Biochemist: The target is RNA polymerase subunit sigma-70.

Target sequence: MDLNETYDFLMQIRRKEIIIRRKETQRDELRACLLPGAIRYDRDRVQSTPTDKMADVIARVDELDREIEQLRREKASLVIEISDAIETLEDDYERTVLTEFYIARAPMTEVADAINYSVRRAYHFRKMGVTHLGEVLG

Starting minibinder: DFRLRRYREDIEQYVKFLVREEPDMTAEEVYDEIVDLFGPDDPELLEIAEEAAEEWERRREARQ

Folding the sequences together gives this model.
Amino acid sequence: MDLNETYDFLMQIRRKEIIIRRKETQRDELRACLLPGAIRYDRDRVQSTPTDKMADVIARVDELDREIEQLRREKASLVIEISDAIETLEDDYERTVLTEFYIARAPMTEVADAINYSVRRAYHFRKMGVTHLGEVLG
Amino acid sequence: DFRLRRYREDIEQYVKFLVREEPDMTAEEVYDEIVDLFGPDDPELLEIAEEAAEEWERRREARQ
């Protein structure tokens, strides 16, 4: 893999989490519409089919719940796949930096502390780790 | 797009830490290091690296 492809491989967990969070927000907003006292004043004007509207919202929440569950399973599979790839690296610092940054999603200051190096040096280990990972993934 | 946004965000964070850890680096040294760390093979990344080196100089001047 070239460097950009390797970065894209490593970023898959973060991309999945962004999608999951967006769908969780949508679901939570719809669930709030079903609570007593969450009904807005405008919605009390005229309701020609109240049962149909509630059924639509419930169905939408159920659909979003299933989508979220599937995305969480896909994320778990990505964590396993990416962790296994990182573990093929020979250098312990490279493995640790990539794991802490891409899997644990720690900021680089915490990653640097974990390896007892400066932040500058942690970035260099990260670059070397990504480069070597691209070579391994071929 | 997502790749370029990732590089910009990453470089911005790096510059912020570098100001604290290596205050004596020149803008030229910062530019060279950014190119080495984040990818020299994309013309759009070179523009980002130039912008980051300029931001480095602004931050150094503001500290003084």

Structural biologist: All structures and binding outcomes here are computed, and none is measured.

Biochemist: What does R6Q do in the first round?

Structural biologist: Predicted affinity increases, making this the reference, the design that further changes build on. Binder Arg6 lies against target Tyr7 and Met11; glutamine keeps Met11 and hydrogen-bonds to target Arg14. Removing a positive charge near that arginine may help.

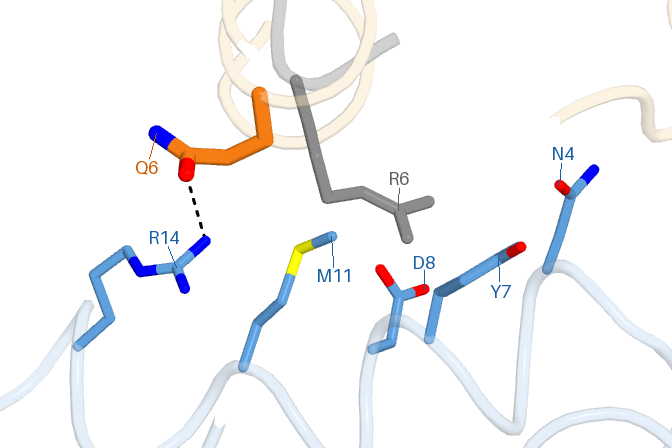
R6Q is shown near target Tyr7, Met11 and Arg14, with the old side chain gray, the new orange and target residues blue. Here and below, any dashes link polar atoms that lie close in one sampled model; the text counts only contacts that most of the models share.

Biochemist: And F17D?

Structural biologist: This is expected to be a much stronger binder and becomes the reference. Aspartate retains phenylalanine's contact with target Val119 and adds packing and a hydrogen bond with Tyr123, suggesting that this spot suits a small polar group.

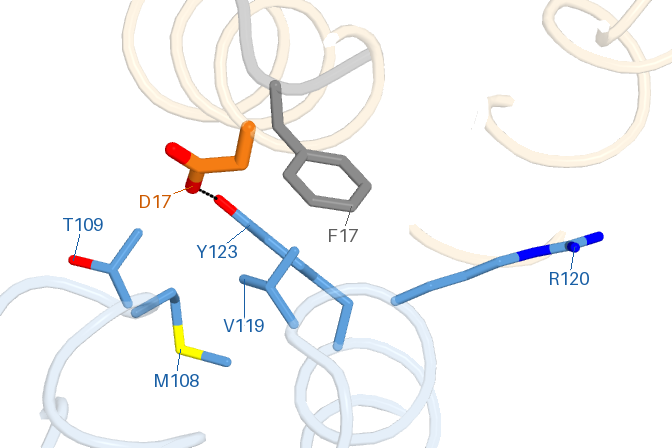
F17D is shown beside target Val119 and Tyr123.

Biochemist: What about F2I/Q6D?

Structural biologist: The pair is predicted to be helpful and is kept. Binder Ile2 holds target Arg15 but gives up Met11 and Ile18. Binder Asp6 trades the hydrogen bond to target Arg14 for a salt bridge with Arg15 and a backbone hydrogen bond to Tyr7. Either change could be responsible.

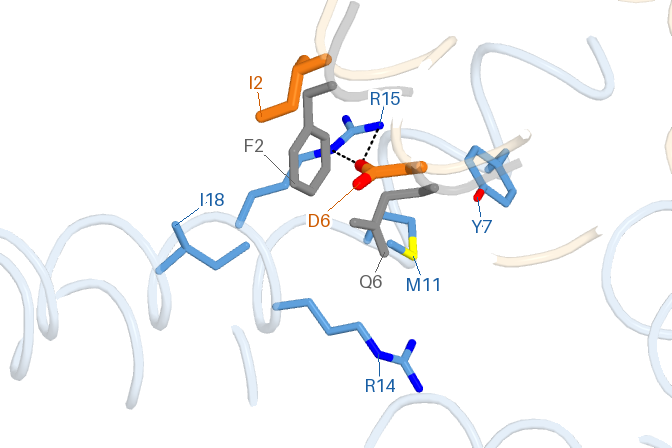
F2I/Q6D is shown with target Tyr7, Met11 and Arg15.

Biochemist: How does D6T/Y14K/L18W/F38Y fare?

Structural biologist: Predicted affinity decreases sharply, so the reference stands. The replaced residues touch target Arg15, Arg120 and Tyr123, among others, but the variant cannot be placed reliably, leaving the cause unclear.

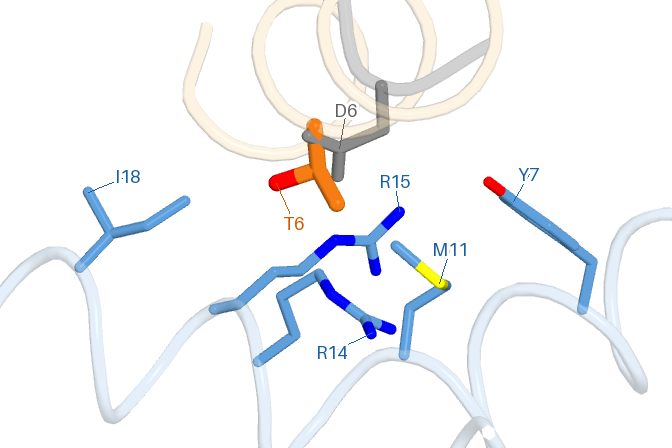
D6T is shown with target Tyr7, Met11 and Arg15.

Biochemist: And I2S/Y7K/D10E/D36Y?

Structural biologist: Together they are predicted to be harmless, but are not kept. Binder Glu10 preserves the salt bridge to target Arg126 and adds Tyr7 and Phe101, while binder Tyr36 settles against target His124 and Lys127. Binder Ser2 nearly loses target Arg15, perhaps offsetting those gains.

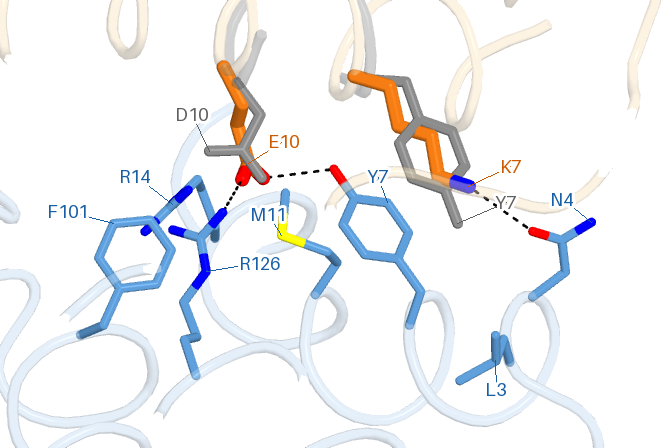
Y7K/D10E is shown among target Asn4, Tyr7, Phe101 and Arg126.

Biochemist: What comes of D6F/D17H/R20E/M25L?

Structural biologist: This is expected to be a much weaker binder. Binder Phe6 gives up the salt bridge to target Arg15, and binder His17 lacks aspartate's hydrogen bond to target Tyr123. Both losses are plausible causes, though neither is isolated.

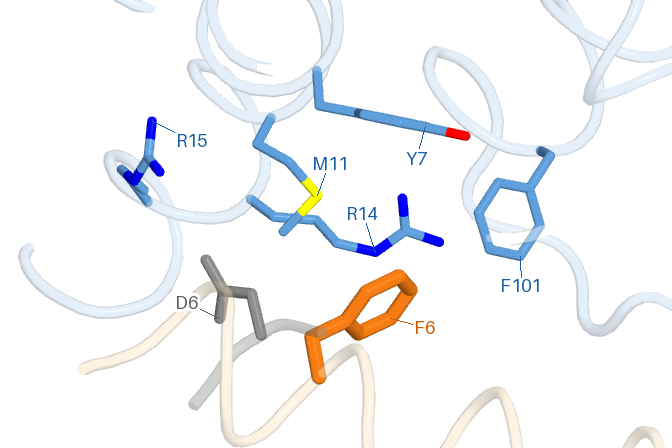
D6F is shown near target Met11, Arg14, Arg15 and Phe101.

Biochemist: What about D36E/L45H?

Structural biologist: Predicted affinity is about the same, and the reference stays. Binder position 36 goes from grazing target Lys127 to forming a backbone hydrogen bond with it, while binder His45 only brushes target Asn4.

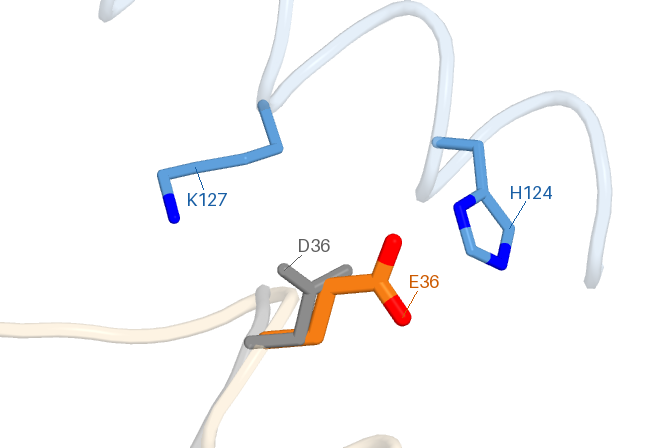
D36E is shown beside target His124 and Lys127.

Biochemist: And R5M?

Structural biologist: It is predicted to be harmless, though not adopted. Binder Arg5 hardly reaches target Ile18 and methionine finds no lasting partner, so little seems at stake.

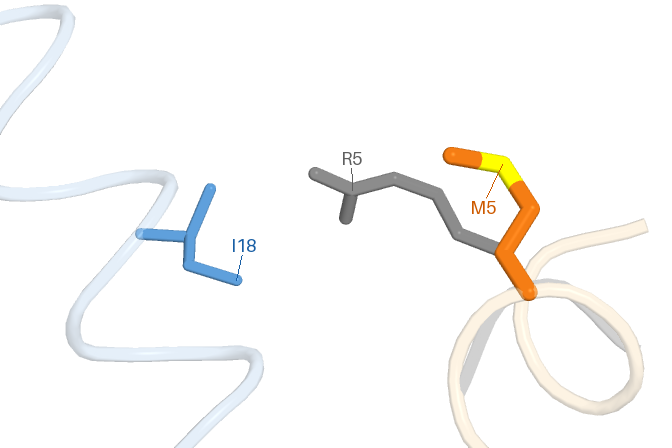
R5M is shown with target Ile18.

Biochemist: What does D6L do?

Structural biologist: Predicted affinity holds steady, so aspartate stays. Leucine lies across target Met11, Arg14, Arg15 and Ile18, and this nonpolar packing may compensate for the lost salt bridge to Arg15.

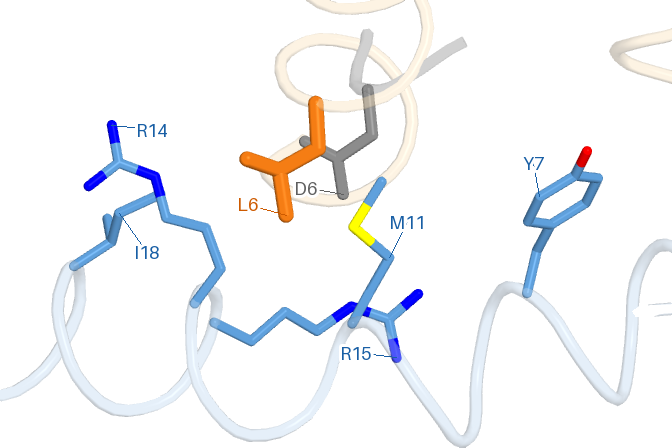
D6L is shown among target Met11, Arg14, Arg15 and Ile18.

Biochemist: How about R3Q/L18I?

Structural biologist: The pair is expected to reduce affinity. Binder Arg3's salt bridge with target Asp8 becomes a hydrogen bond, while binder position 18 still rests on target Arg120. The lost charge pairing is a likely cause, but isoleucine could contribute.

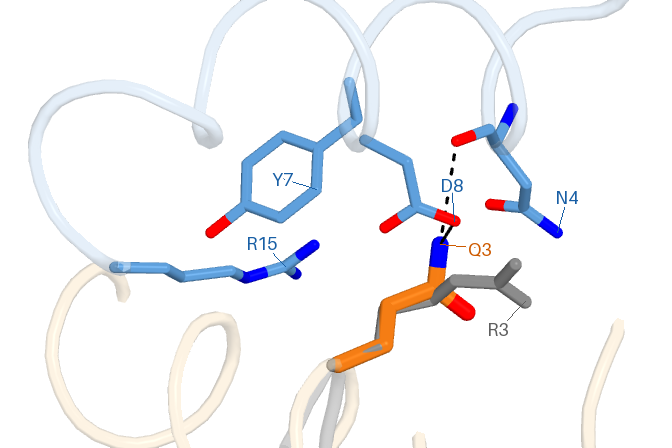
R3Q is shown near target Asn4, Tyr7 and Asp8.

Biochemist: And I2L/R5M/L18A/E50R?

Structural biologist: Predicted affinity decreases. The binder shifts, its position 2 moves from target Arg15 to Met11 and Ile18, and its small Ala18 scarcely reaches target Arg120. No single change can be blamed.

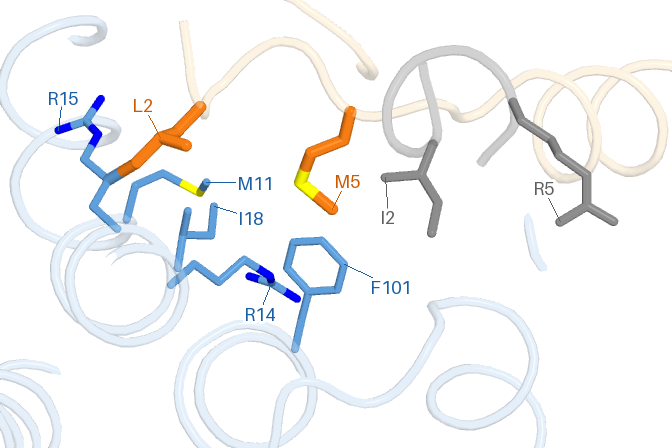
I2L/R5M is shown near target Met11, Arg15 and Ile18, with the old binder overlaid on the new pose.

Biochemist: What happens with R3P/D10E?

Structural biologist: It is predicted to be very harmful. Binder Pro3 loses arginine's contacts with target Asn4, Tyr7 and Asp8, and the binder shifts, leaving its Glu10 without the salt bridge to target Arg126. Proline, lacking a backbone NH, may also disturb the first helix.

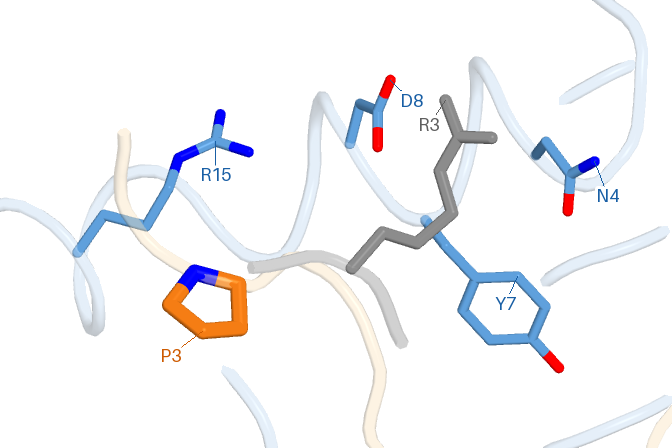
R3P is shown with target Asn4, Tyr7 and Asp8.

Biochemist: And D6L/Q13G/V19A/M25L?

Structural biologist: This set is expected to enhance affinity and becomes the reference. Binder Leu6 again swaps a salt bridge for broader packing, and binder Ile2 gains target Ile18 and Ile19. The other three new residues have little or no target contact. Since D6L alone is neutral, they presumably matter, but the contacts don't show how.

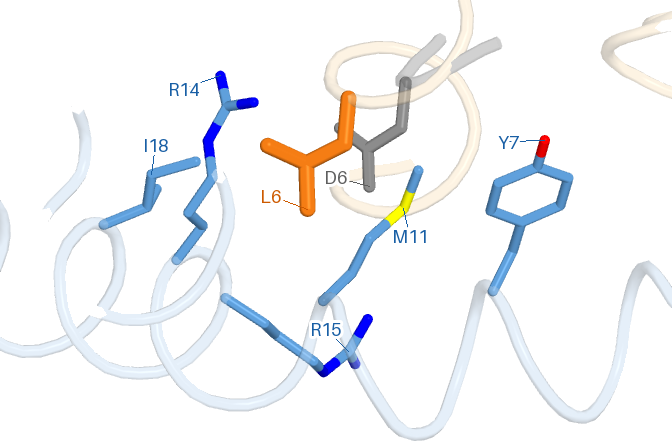
D6L is shown among target Met11, Arg14, Arg15 and Ile18.

Biochemist: What does E33D do in the second helix?

Structural biologist: Predicted affinity decreases. Aspartate keeps the salt bridge to target Arg120, but loses glutamate's packing on Arg120 and His124 and its hydrogen bond to His124. Reach appears to matter as well as charge.

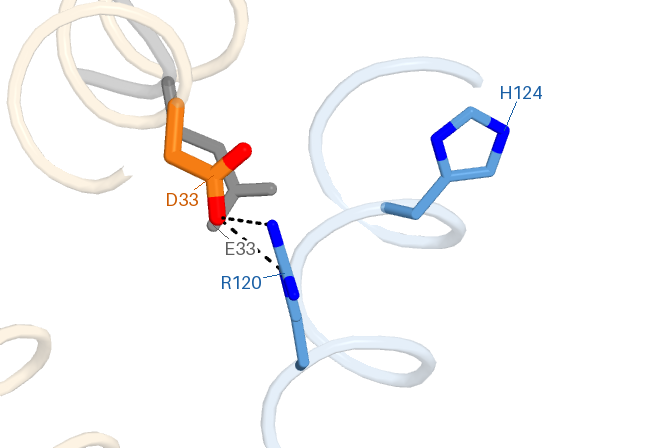
E33D is shown beside target Arg120 and His124.

Biochemist: How about E9Q/D41Y?

Structural biologist: The pair is expected to reduce affinity greatly. Binder position 9 loses a marginal contact with target Arg14. In the binder's loop, Asp41 rests on target Asn4, whereas tyrosine reaches target Leu3 and Tyr7. Binder Tyr7 also loses a hydrogen bond to target Asn4.

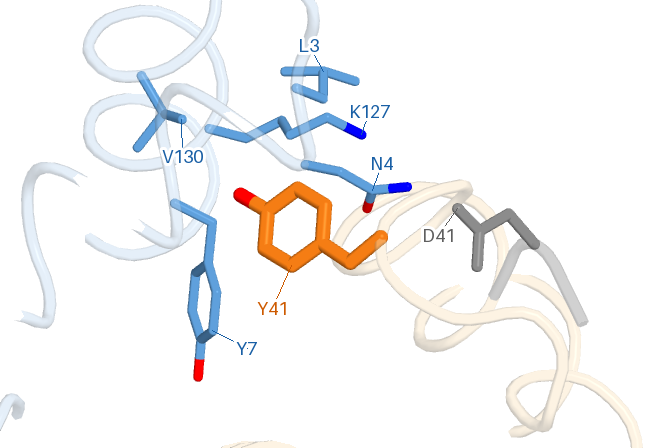
D41Y is shown near target Leu3, Asn4 and Tyr7, with the old binder overlaid on the new pose.

Biochemist: And D41Y alone?

Structural biologist: It is predicted to be harmful, though less so. Tyrosine adds contact with target Tyr7, but binder Tyr7 again loses that hydrogen bond, perhaps through crowding. The milder outcome suggests that E9Q adds to the damage in the previous round.

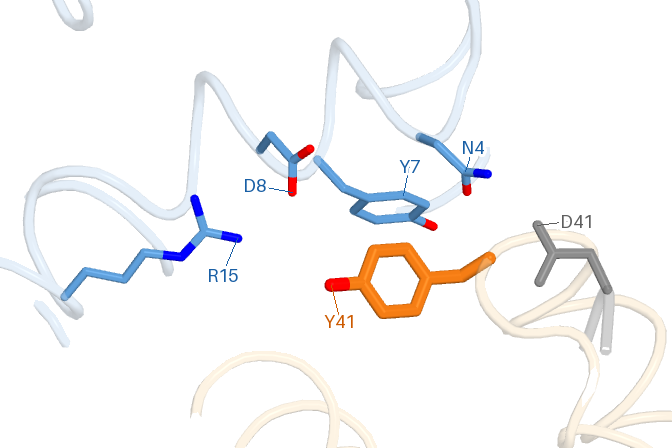
D41Y is shown near target Asn4 and Tyr7, with the old binder overlaid on the new pose.

Biochemist: What about Y7K?

Structural biologist: This is expected to be a weaker binder. Binder Tyr7 hydrogen-bonds to target Asn4 and Asp8 and lies against target Tyr7 and Met11; lysine merely brushes Asn4. In the earlier, neutral combination lysine keeps an Asn4 hydrogen bond, so context seems to matter.

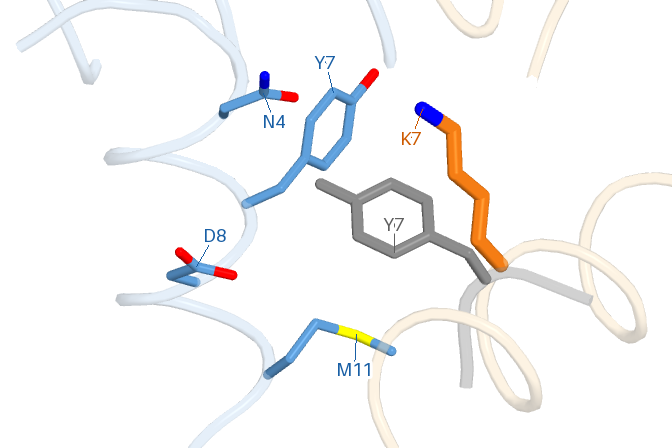
Y7K is shown among target Asn4, Tyr7, Asp8 and Met11.

Biochemist: And D17R?

Structural biologist: Predicted affinity decreases steeply. Aspartate fits against target Val119 and Tyr123, while the arginine variant has no dependable modelled placement. A long, positive side chain probably suits this spot near target Arg120 poorly.

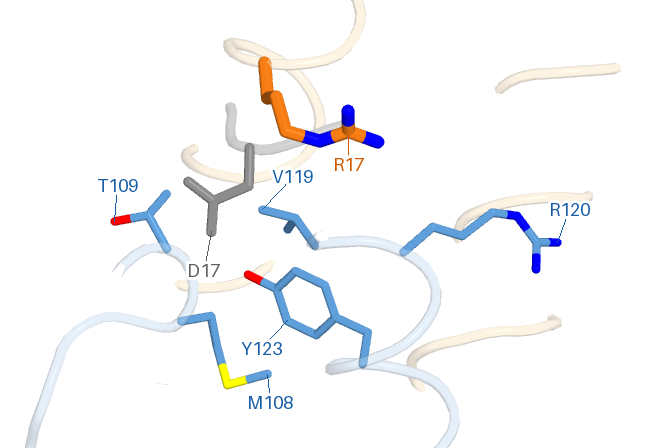
D17R is shown with target Val119, Arg120 and Tyr123.

Biochemist: What comes of I2E/D17E/L37V/G39P?

Structural biologist: The set is predicted to be very harmful. The binder shifts: its Glu2 loses target Arg15, Ile19 and Arg22, its Glu17 loses target Tyr123, and its Val37 and Pro39 lack the backbone hydrogen bonds to target Tyr7 and Asn4, respectively. Their effects cannot be separated.

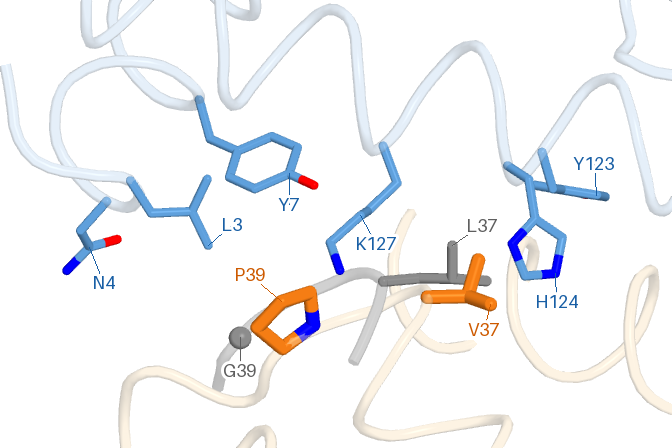
L37V/G39P is shown with target Asn4, Tyr7, Tyr123 and Lys127.

Biochemist: Which design is best overall?

Structural biologist: The one carrying F2I/R6L/Q13G/F17D/V19A/M25L, which is expected to be a much stronger binder than the start.

Its sequence: DIRLRLYREDIEGYVKDLAREEPDLTAEEVYDEIVDLFGPDDPELLEIAEEAAEEWERRREARQ

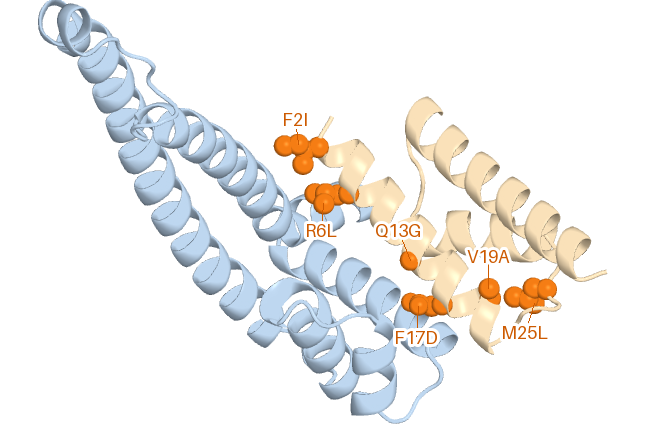
The final complex is shown with the target pale blue, the binder pale orange and side chains differing from the start as orange spheres.

Biochemist: So what does this target want from a binder?

Structural biologist: Most clearly, the predictions favor aspartate at binder position 17, hydrogen-bonded to target Tyr123. They also favor acids facing the target's basic residues: binder Asp10 at target Arg126, and the longer binder Glu33 at target Arg120 and His124. Binder Leu18 and Leu37 supply nonpolar packing nearby.

Early in the first helix, the favored design sets binder Ile2 and Leu6 against the patch around target Arg15 and Ile18, although aspartate also serves at position 6. Binder Arg3 pairs with target Asp8, and binder Tyr7 hydrogen-bonds to target Asn4 and Asp8.

The predictions argue against arginine at binder position 17, a shorter acid at 33, lysine alone at 7 and tyrosine at 41. Combinations that replace binder Arg3 or Leu18 also lower predicted affinity.